Target, a putative quinol monooxygenase from Rhizobium (possibly one domain of it): MIYVIAHLKTHPGKGAEVVSDAAPLIAGTRKEAGCIFYDLYQKPGEPDTLVFVSQWESREALEAHFAEPHIVAFQKATAELVADGRIEVVHSDKVEVL

Starting design, a 94-residue minibinder: GRRFASTEEAVAVAARAIRESFREEGFTDRQSRRVFRFYFRQASPEALALVLYRQLPGEGGVSLEDLEEAVEALFERLEEEGDFDRFYEEVIAQ

Predicted starting complex, target first:
């Protein structure tokens, strides 16, 4: 079981545009084999700070996701809008729901 | 085991694949640099190899396995260099 946290910082004032550009990415990703969920969040009061939170059945599913055409399209569309990004891959043996 | 006679050969194969794939898709130099930086810093050489393989002509050229080795060699070179923008200009764009 794998959680992925993708942190994304846009150039000033570009947050809403990146959110809009992410719509095809989100829709395409949710149809992928092994995608459990895939969500984008915008930080309140900091519209240029975004985070993707997702869960994947396996590392193999995650690797296939990175090669999907909607990933390349998103990177192309946001090439001059995104200032920085970082992806954390969390391998979990157990998830406890409170 | 290596599939190429030298690291320089492997790097050249990967660099050509990047240039050809992104040019055929209508990417500007800035867009190509951003996409490659994403795979280098945030994704993986395996993911990039698959992207390139899917976009390249299906002639009897480089197999996915060979492309994976070529892209891995490129990534090792970038790690040793440390200066991504200089390496991109000198090896990928040129």
């Amino acid at each position: 079981m794998i959680y992925v946290i993708a942190h994304l910082k846009t150039h000033p004032g570009k947050g809403a545009e990146v959110v809009s550009d992410a719509a095809p990415l989100i829709a395409g990703t949710r149809k992928e084999a092994g995608c459990i969920f895939y969500d984008l969040y915008q930080k309140p009061g900091e519209p240029d700070t975004l985070v993707f939170v997702s869960q994947w059945e396996s590392r193999e599913a995650l690797e296939a996701h990175f090669a999907e055409p909607h990933i390349v399209a998103f990177q192309k569309a946001t090439a001059e809008l995104v200032a920085d990004g970082r992806i954390e891959v969390v391998h979990s043996d157990k998830v406890e729901v409170l | 085991g290596r599939r190429f006679a030298s690291t320089e050969e492997a790097v050249a194969v990967a660099a050509r694949a990047i240039r050809e794939s992104f040019r055929e898709e209508g990417f500007t130099d800035r867009q190509s640099r951003r996409v490659f930086r994403f795979y280098f810093r945030q994704a993986s050489p395996e993911a990039l190899a698959l992207v390139l393989y899917r976009q390249l002509p299906g002639e009897g050229g480089v197999s996915l396995e060979d492309l994976e080795e070529a892209v891995e060699a490129l990534f090792e070179r970038l790690e040793e260099e440390g200066d991504f923008d200089r390496f991109y200009e000198e090896v990928i764009a040129q």

The site on the target is mostly helical. Glu63, Phe66, Ala67, Ile71, Val72, Gln75, Lys76, Ala79 and Glu80 line up along it, and a strand with Gly85 and Ile87 forms one edge. Greasy side chains dominate the middle, around Phe66, Ile71 and Ile87. Charged ones, Glu63, Lys76 and Glu80, sit around them.

The binder covers this surface with two helices. Helix 2 supplies Arg30, Gln31, Arg34, Val35, Phe38, Tyr39 and Gln42; helix 3 supplies Glu46, Ala47, Leu50, Val51 and Arg54. Phe27 and Ser44 contribute from loops.

Structures and outcomes alike are computed, so every statement about binding here is a model's prediction, not a laboratory result. Each trial is compared with the parent, the best design at that point. The starting design is the first parent.

## Trial 1: F38R

F38R replaces a phenylalanine in the middle of helix 2 with arginine. Predicted binding is far weaker, and the parent stays as it is.

In the parent, Phe38 lies against the target's Phe66, Ile71, Gln75 and Ile87, the greasiest part of the site. The model does not place the variant reliably, so Arg38's own contacts cannot be read. A likely reason for the loss is charge: arginine carries a positive charge into a mostly apolar patch that offers it no obvious partner.

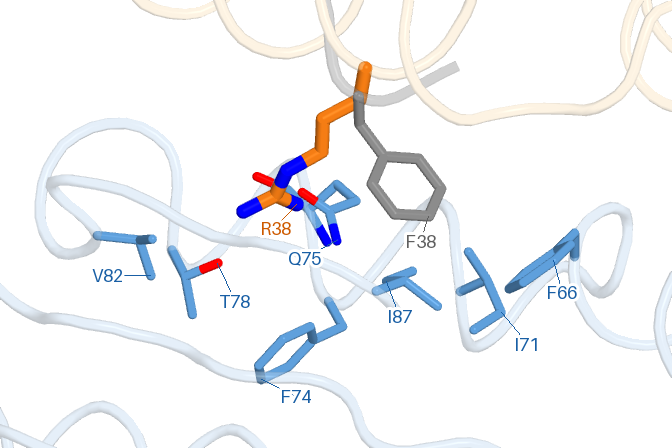
F38R laid onto the parent's pose, with the old side chain gray, the new one orange and target residues including Phe66, Ile71, Gln75 and Ile87 blue. Here and below, any dashes link polar atoms that lie close in one sampled model; the text follows the consensus of the predictions, so the two can differ.

## Trial 2: F38H

F38H puts histidine at the same position. The variant comes out far behind in the prediction, and the parent is kept.

The contacts at stake are again those of Phe38 with the target's Phe66, Ile71, Gln75 and Ile87. Histidine keeps an aromatic ring, but a smaller and more polar one. Its placement is uncertain, so no replacement contacts can be described. The result suggests that a ring alone is not enough here, and that the polarity of histidine suits these apolar neighbors poorly.

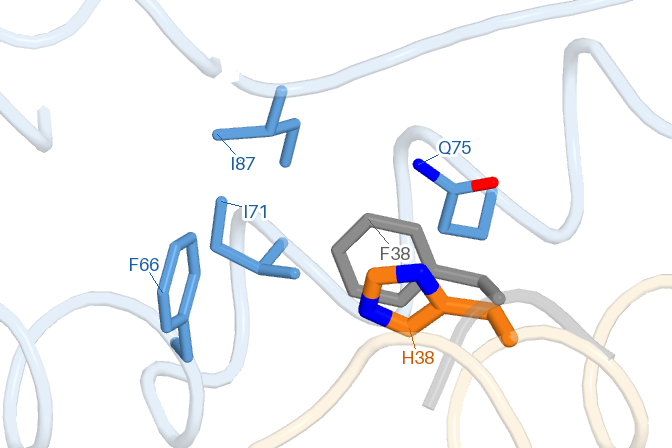
F38H laid onto the parent's pose, with the target's Phe66, Ile71, Gln75 and Ile87.

## Trial 3: Q31I/E46I

Two substitutions come together: Q31I on helix 2 and E46I on helix 3. The pair is expected to reduce affinity by a large margin, and neither is carried forward.

In the parent, the side chain of Gln31 hydrogen-bonds to the backbone of the target's Lys76 and rests against Lys76 and Ala79. Glu46 sits near the target's Glu63, an unfavorable pairing of two negative charges. Isoleucine cannot make the hydrogen bond at position 31, which may account for some of the loss. At position 46 it removes the like charge, yet the pair still does badly. The variant has no dependable pose, and the trial cannot divide the effect between the two.

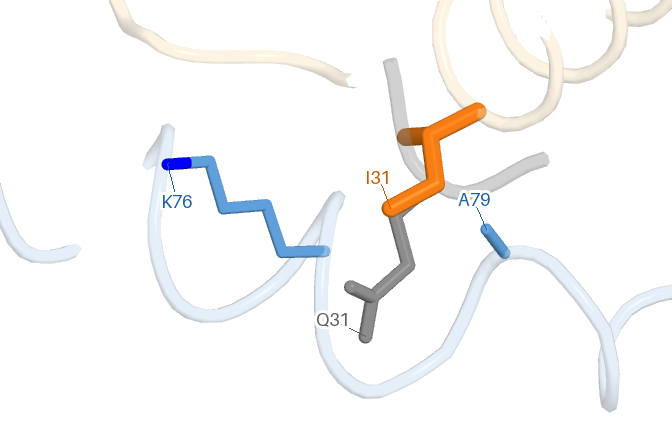
Q31I, one of the two substitutions, beside the target's Lys76 and Ala79.

## Trial 4: A47S/L50A

This trial trims and polarizes helix 3, with serine for Ala47 and alanine for Leu50. Predicted binding is far weaker than the parent's, so both original residues remain.

Ala47 lies against the target's Phe66, and Leu50 against the target's Ala67. Serine adds a hydroxyl group beside an aromatic ring, while alanine is much shorter than leucine and probably leaves space unfilled. Either change could contribute. With both made at once and the variant's pose unclear, neither can be singled out.

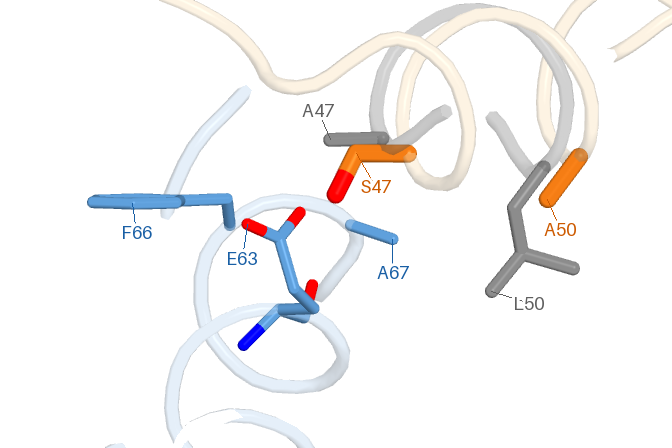
A47S and L50A laid onto the parent's pose, near the target's Glu63, Phe66 and Ala67.

## Trial 5: Y39Q

Y39Q exchanges a tyrosine on helix 2 for glutamine. The prediction puts the variant far behind, and Tyr39 stays in the parent.

Tyr39 does two jobs: its side chain hydrogen-bonds to the backbone of the target's Phe66, and it lies against the target's Val72. Glutamine can still form hydrogen bonds, but it has no aromatic ring to cover Val72. Losing that apolar surface is a plausible cause, though the model gives no trustworthy view of where Gln39 goes.

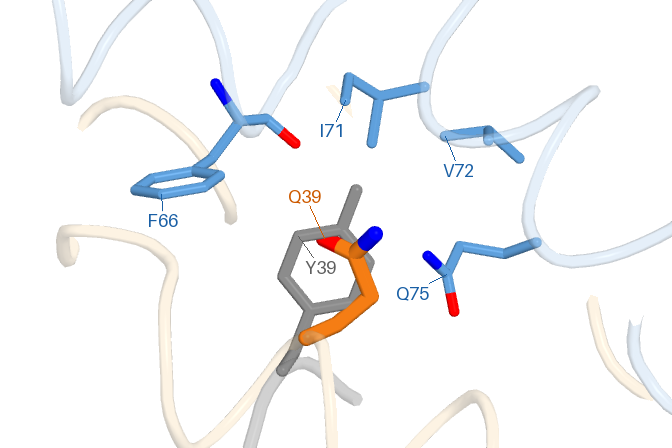
Y39Q near the target's Phe66, Ile71, Val72 and Gln75.

## Trial 6: R34L

R34L replaces a charged residue on helix 2 with a greasy one. It is expected to reduce affinity greatly, and the parent is unchanged.

Arg34 rests against the target's Ala79 and Val82. Because those neighbors are apolar, leucine might look like a natural fit, yet the prediction goes the other way. One inference is that the polar end of arginine matters in surroundings that also include Gln75 and Glu80. The listed contacts do not prove this, and Leu34 itself has no reliable placement.

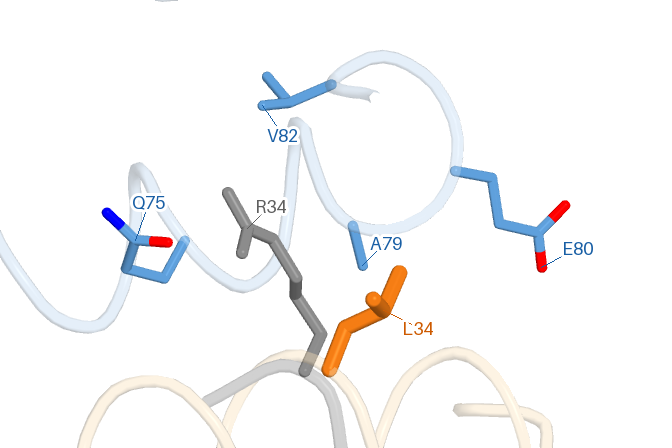
R34L laid onto the parent's pose, with the target's Gln75, Ala79, Glu80 and Val82.

## Trial 7: R30D

R30D reverses the charge at the start of helix 2. Predicted binding is far weaker, and Arg30 is retained.

In the parent, Arg30 forms a salt bridge with the target's Glu80. In the variant, Asp30 sits near that same Glu80, so an attraction between opposite charges becomes a repulsion between like ones. This is the most likely explanation, and here the modelled contacts show it directly.

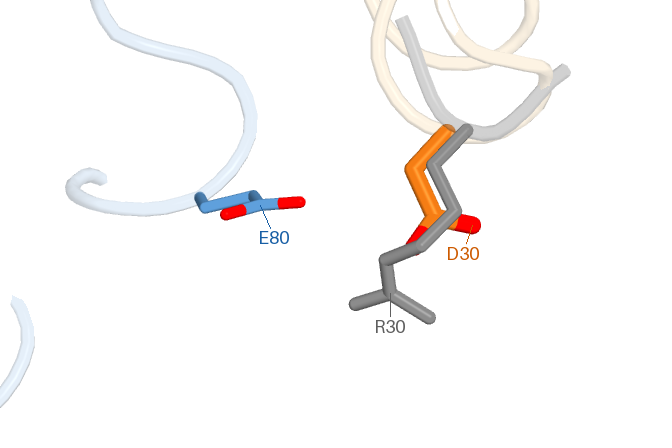
R30D facing the target's Glu80.

## Trial 8: L50F

L50F enlarges a side chain on helix 3. The variant falls far behind the parent in the prediction, and Leu50 stays.

Leu50 lies against the target's Ala67. Phenylalanine is also greasy, so polarity is not the issue; its bulky, rigid ring may simply be too large for the space. The variant's pose is not dependable enough to show a clash, so this remains an inference from size.

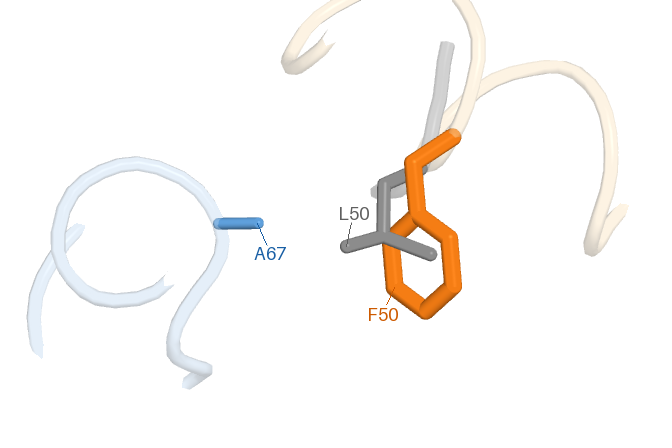
L50F laid onto the parent's pose, beside the target's Ala67.

## Trial 9: V35T

V35T is a subtle change on helix 2: threonine is close to valine in size but carries a hydroxyl group. Even so, the substitution is predicted to weaken binding by a large margin, and it is dropped.

Val35 rests against the target's Gln75. Since the two side chains are so similar in size, the added polarity is the likelier culprit. The single contact listed for Val35 does not explain why the effect is so large, and Thr35 cannot be placed with confidence.

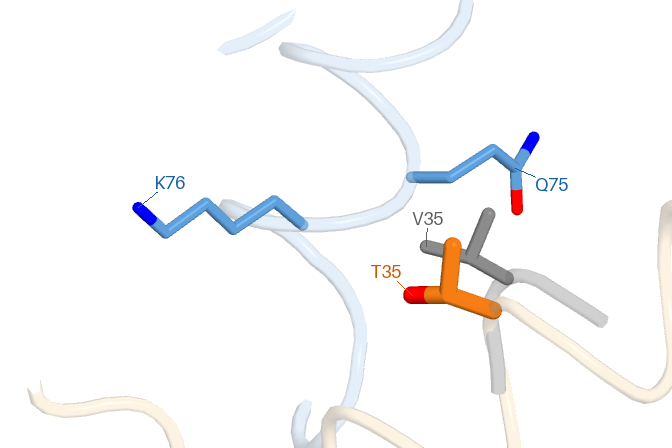
V35T laid onto the parent's pose, near the target's Gln75 and Lys76.

## Trial 10: F38L

F38L keeps position 38 greasy but removes the ring. Predicted binding is again far weaker, and the parent keeps Phe38.

Leucine is apolar, so it avoids the polarity of arginine and histidine, but it is smaller than phenylalanine and not aromatic. It probably covers less of the surface made by the target's Phe66, Ile71, Gln75 and Ile87. How Leu38 actually sits is unclear in the model.

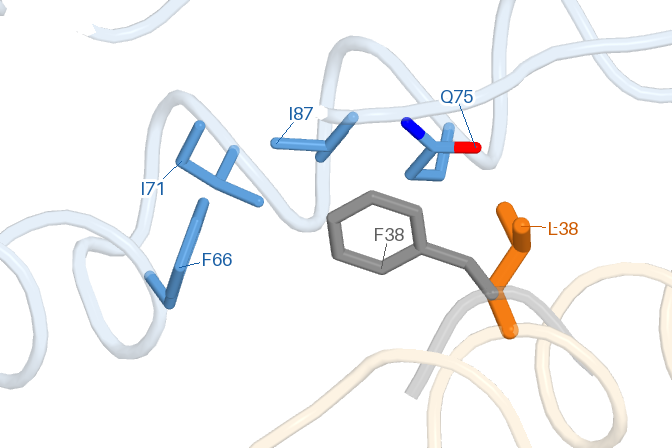
F38L laid onto the parent's pose, with the target's Phe66, Ile71, Gln75 and Ile87.

## Trial 11: L50M

L50M swaps one greasy side chain on helix 3 for another, longer and more flexible. The variant comes out far ahead in the prediction and becomes the new parent.

Met50 lies against the target's Ala67, just as Leu50 did. Elsewhere, two contacts disappear: Phe38 no longer touches Ile87, and Gln42 no longer rests against Gly85. The contact list therefore does not explain the gain. Methionine's flexibility may let it fit beside Ala67 more easily, but that is only a possibility.

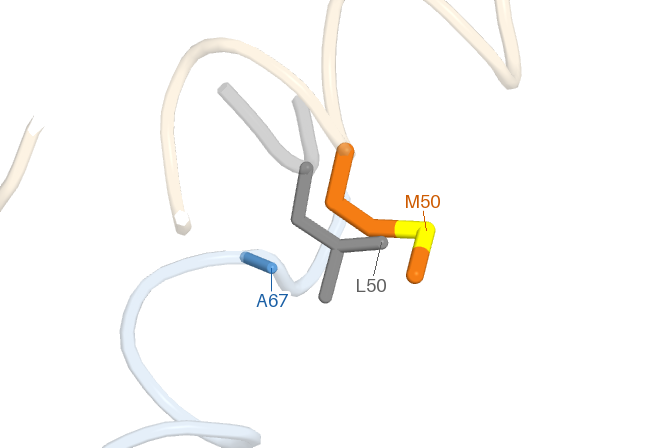
L50M beside the target's Ala67.

## Trial 12: R34V/Q55W

Starting from the parent with Met50, this trial joins R34V on helix 2 to Q55W on helix 3. Together they are expected to reduce affinity greatly, and the parent stands.

In this parent, Arg34 hydrogen-bonds to the target's Gln75 and lies against Ala79 and Val82. Val34 keeps only Ala79. Gln55 has little contact with the target, whereas Trp55 covers Ala67 and Val72. The binder also shifts, and Phe38 loses Phe66, Ile71 and Gln75. The new tryptophan contacts apparently do not make up for that central loss, but which substitution causes the shift is unknown.

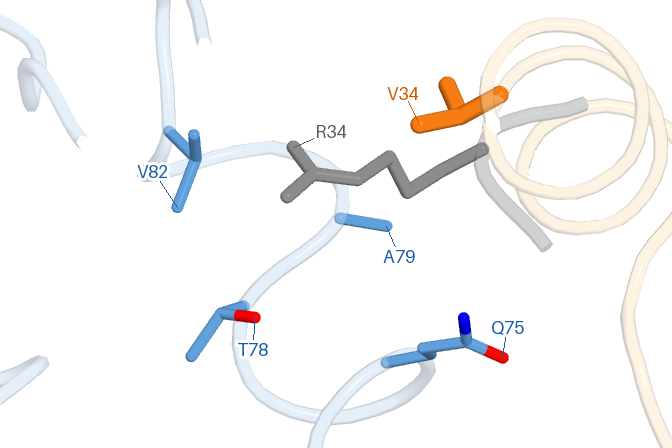
R34V, one of the two substitutions, near the target's Gln75, Thr78, Ala79 and Val82.

## Trial 13: Y39V

Y39V returns to position 39, this time with a small greasy residue. The prediction is far weaker binding, and Tyr39 is kept.

Valine cannot replace the side-chain hydrogen bond to the backbone of the target's Phe66, and it offers less surface to Val72. Glutamine, tried earlier, could hydrogen-bond but had no ring. Taken together, the two results suggest that tyrosine's combination of ring and hydroxyl is what counts. The pose of the valine variant is itself uncertain.

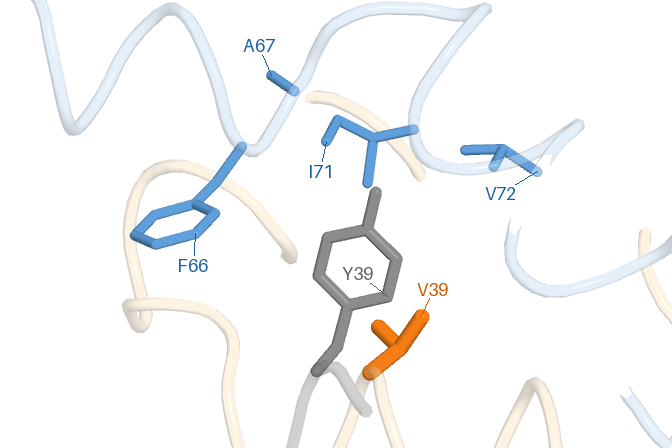
Y39V laid onto the parent's pose, with the target's Phe66, Ala67, Ile71 and Val72.

## Trial 14: E25W/F38T

E25W on helix 1 is paired with F38T on helix 2. The double variant is predicted to bind far more weakly, and neither substitution is kept.

In the parent, the backbone of Glu25 hydrogen-bonds to the target's Lys76, and Phe38 covers Phe66, Ile71 and Gln75. In the variant the binder shifts. Trp25 lies against Val72, while Thr38 hydrogen-bonds to the backbone of Ala79 and touches Val82. Tyr39 gains contacts with Gln75 and Thr78, but Gln31 loses its hydrogen bond to Lys76's backbone. Loss of the large ring from the greasy center is a reasonable explanation, though E25W may share the blame.

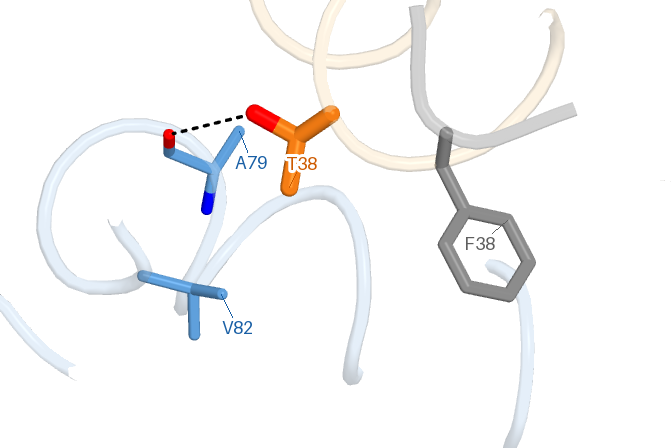
F38T, one of the two substitutions, with the parent binder laid onto the new pose near the target's Ala79 and Val82.

## Trial 15: F27M/R34H

F27M in the loop before helix 2 comes with R34H on the helix itself. Predicted binding is stronger, a plain gain, and both substitutions pass into the new parent.

Phe27 touches the target's Val72 and Lys76; Met27 keeps only Lys76. His34 retains the hydrogen bond to Gln75 and lies against Gln75 and Ala79, giving up Val82. In addition, the backbone of Ala47 now hydrogen-bonds to the target's Glu63. Histidine is smaller than arginine but still polar, which may be why the link to Gln75 survives. The trial does not show how much each substitution contributes.

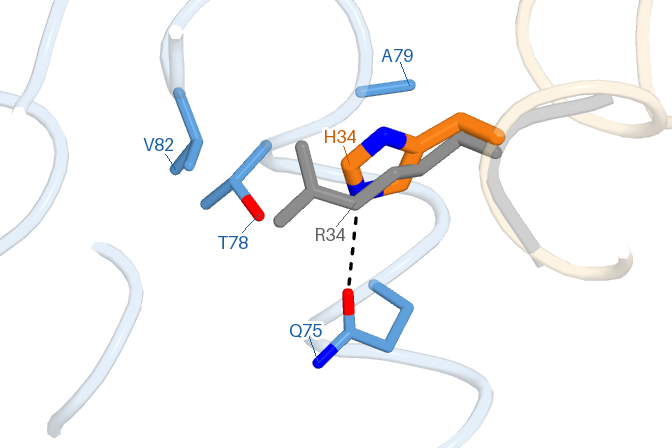
R34H, one of the two substitutions, near the target's Gln75, Thr78, Ala79 and Val82.

## Trial 16: H34R/E46P

H34R restores arginine at position 34, and E46P puts proline at the start of helix 3. The pair comes out far behind in the prediction, so the parent keeps His34 and Glu46.

Arg34 now hydrogen-bonds to the backbone of the target's Ala79 and Val82 instead of to Gln75. Pro46 rests against Glu63 and removes the nearby like charge. Glu25 gains a salt bridge with Lys76 in place of its backbone hydrogen bond, and Phe22 also reaches Lys76. Against these gains, Gln31 loses both its hydrogen bond to Lys76's backbone and its contact with that residue. That loss may matter, but the contacts do not settle the result or separate the two substitutions.

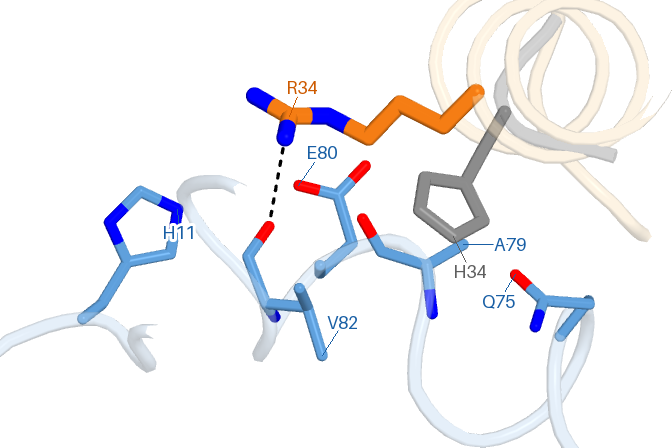
H34R, one of the two substitutions, near the target's His11, Gln75, Ala79, Glu80 and Val82.

## The resulting design

The best design overall is the parent left standing after Trial 16. It carries F27M/R34H/L50M and is predicted to bind far more strongly than the starting design, with a confidently modelled interface.

Final design: GRRFASTEEAVAVAARAIRESFREEGMTDRQSRHVFRFYFRQASPEALAMVLYRQLPGEGGVSLEDLEEAVEALFERLEEEGDFDRFYEEVIAQ

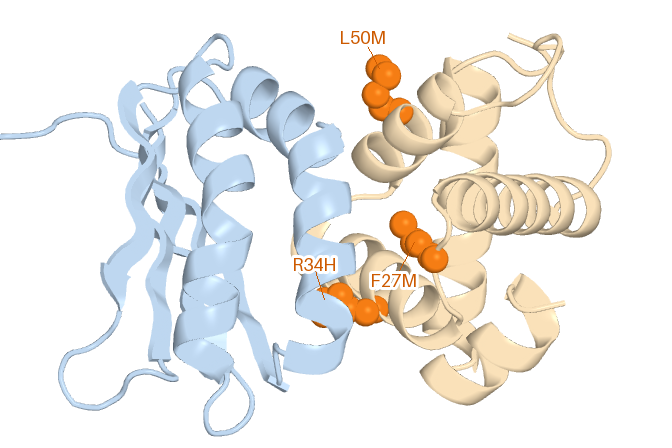
The whole final complex, with the target pale blue, the binder pale orange, and the side chains at positions 27, 34 and 50 that differ from the start shown as orange spheres.

## What this target favors in a binder

The predictions favor a large, apolar aromatic residue at position 38, set against the target's Phe66, Ile71 and Gln75. Arginine, histidine and leucine each do far worse there, and threonine does so in a pair. Next to it, position 39 favors tyrosine, which combines a ring with a hydrogen bond to Phe66's backbone; neither glutamine nor valine replaces it.

Charge matters at the edge. Position 30 favors a positive side chain to meet Glu80, and a negative one should be avoided. Position 35 favors valine over the more polar threonine.

Position 50 favors a flexible, medium-length greasy side chain beside Ala67. Methionine is preferred to leucine, phenylalanine appears too bulky, and alanine fails alongside A47S. Position 34 seems to favor a polar side chain that can reach Gln75. Leucine does poorly alone and valine in a pair, while histidine's success comes together with F27M, so its own share is unproven.

Some points stay open. Keeping Gln31's hydrogen bond to Lys76's backbone looks prudent, but Q31I was tried only with E46I. Glu46 lies uncomfortably near Glu63, yet both replacements came in losing pairs, so removing that charge is not a demonstrated improvement. Ser44, Val51 and Arg54 also touch the target but were never varied. The safest reading is to preserve the greasy center first, then match charge and hydrogen bonds around it.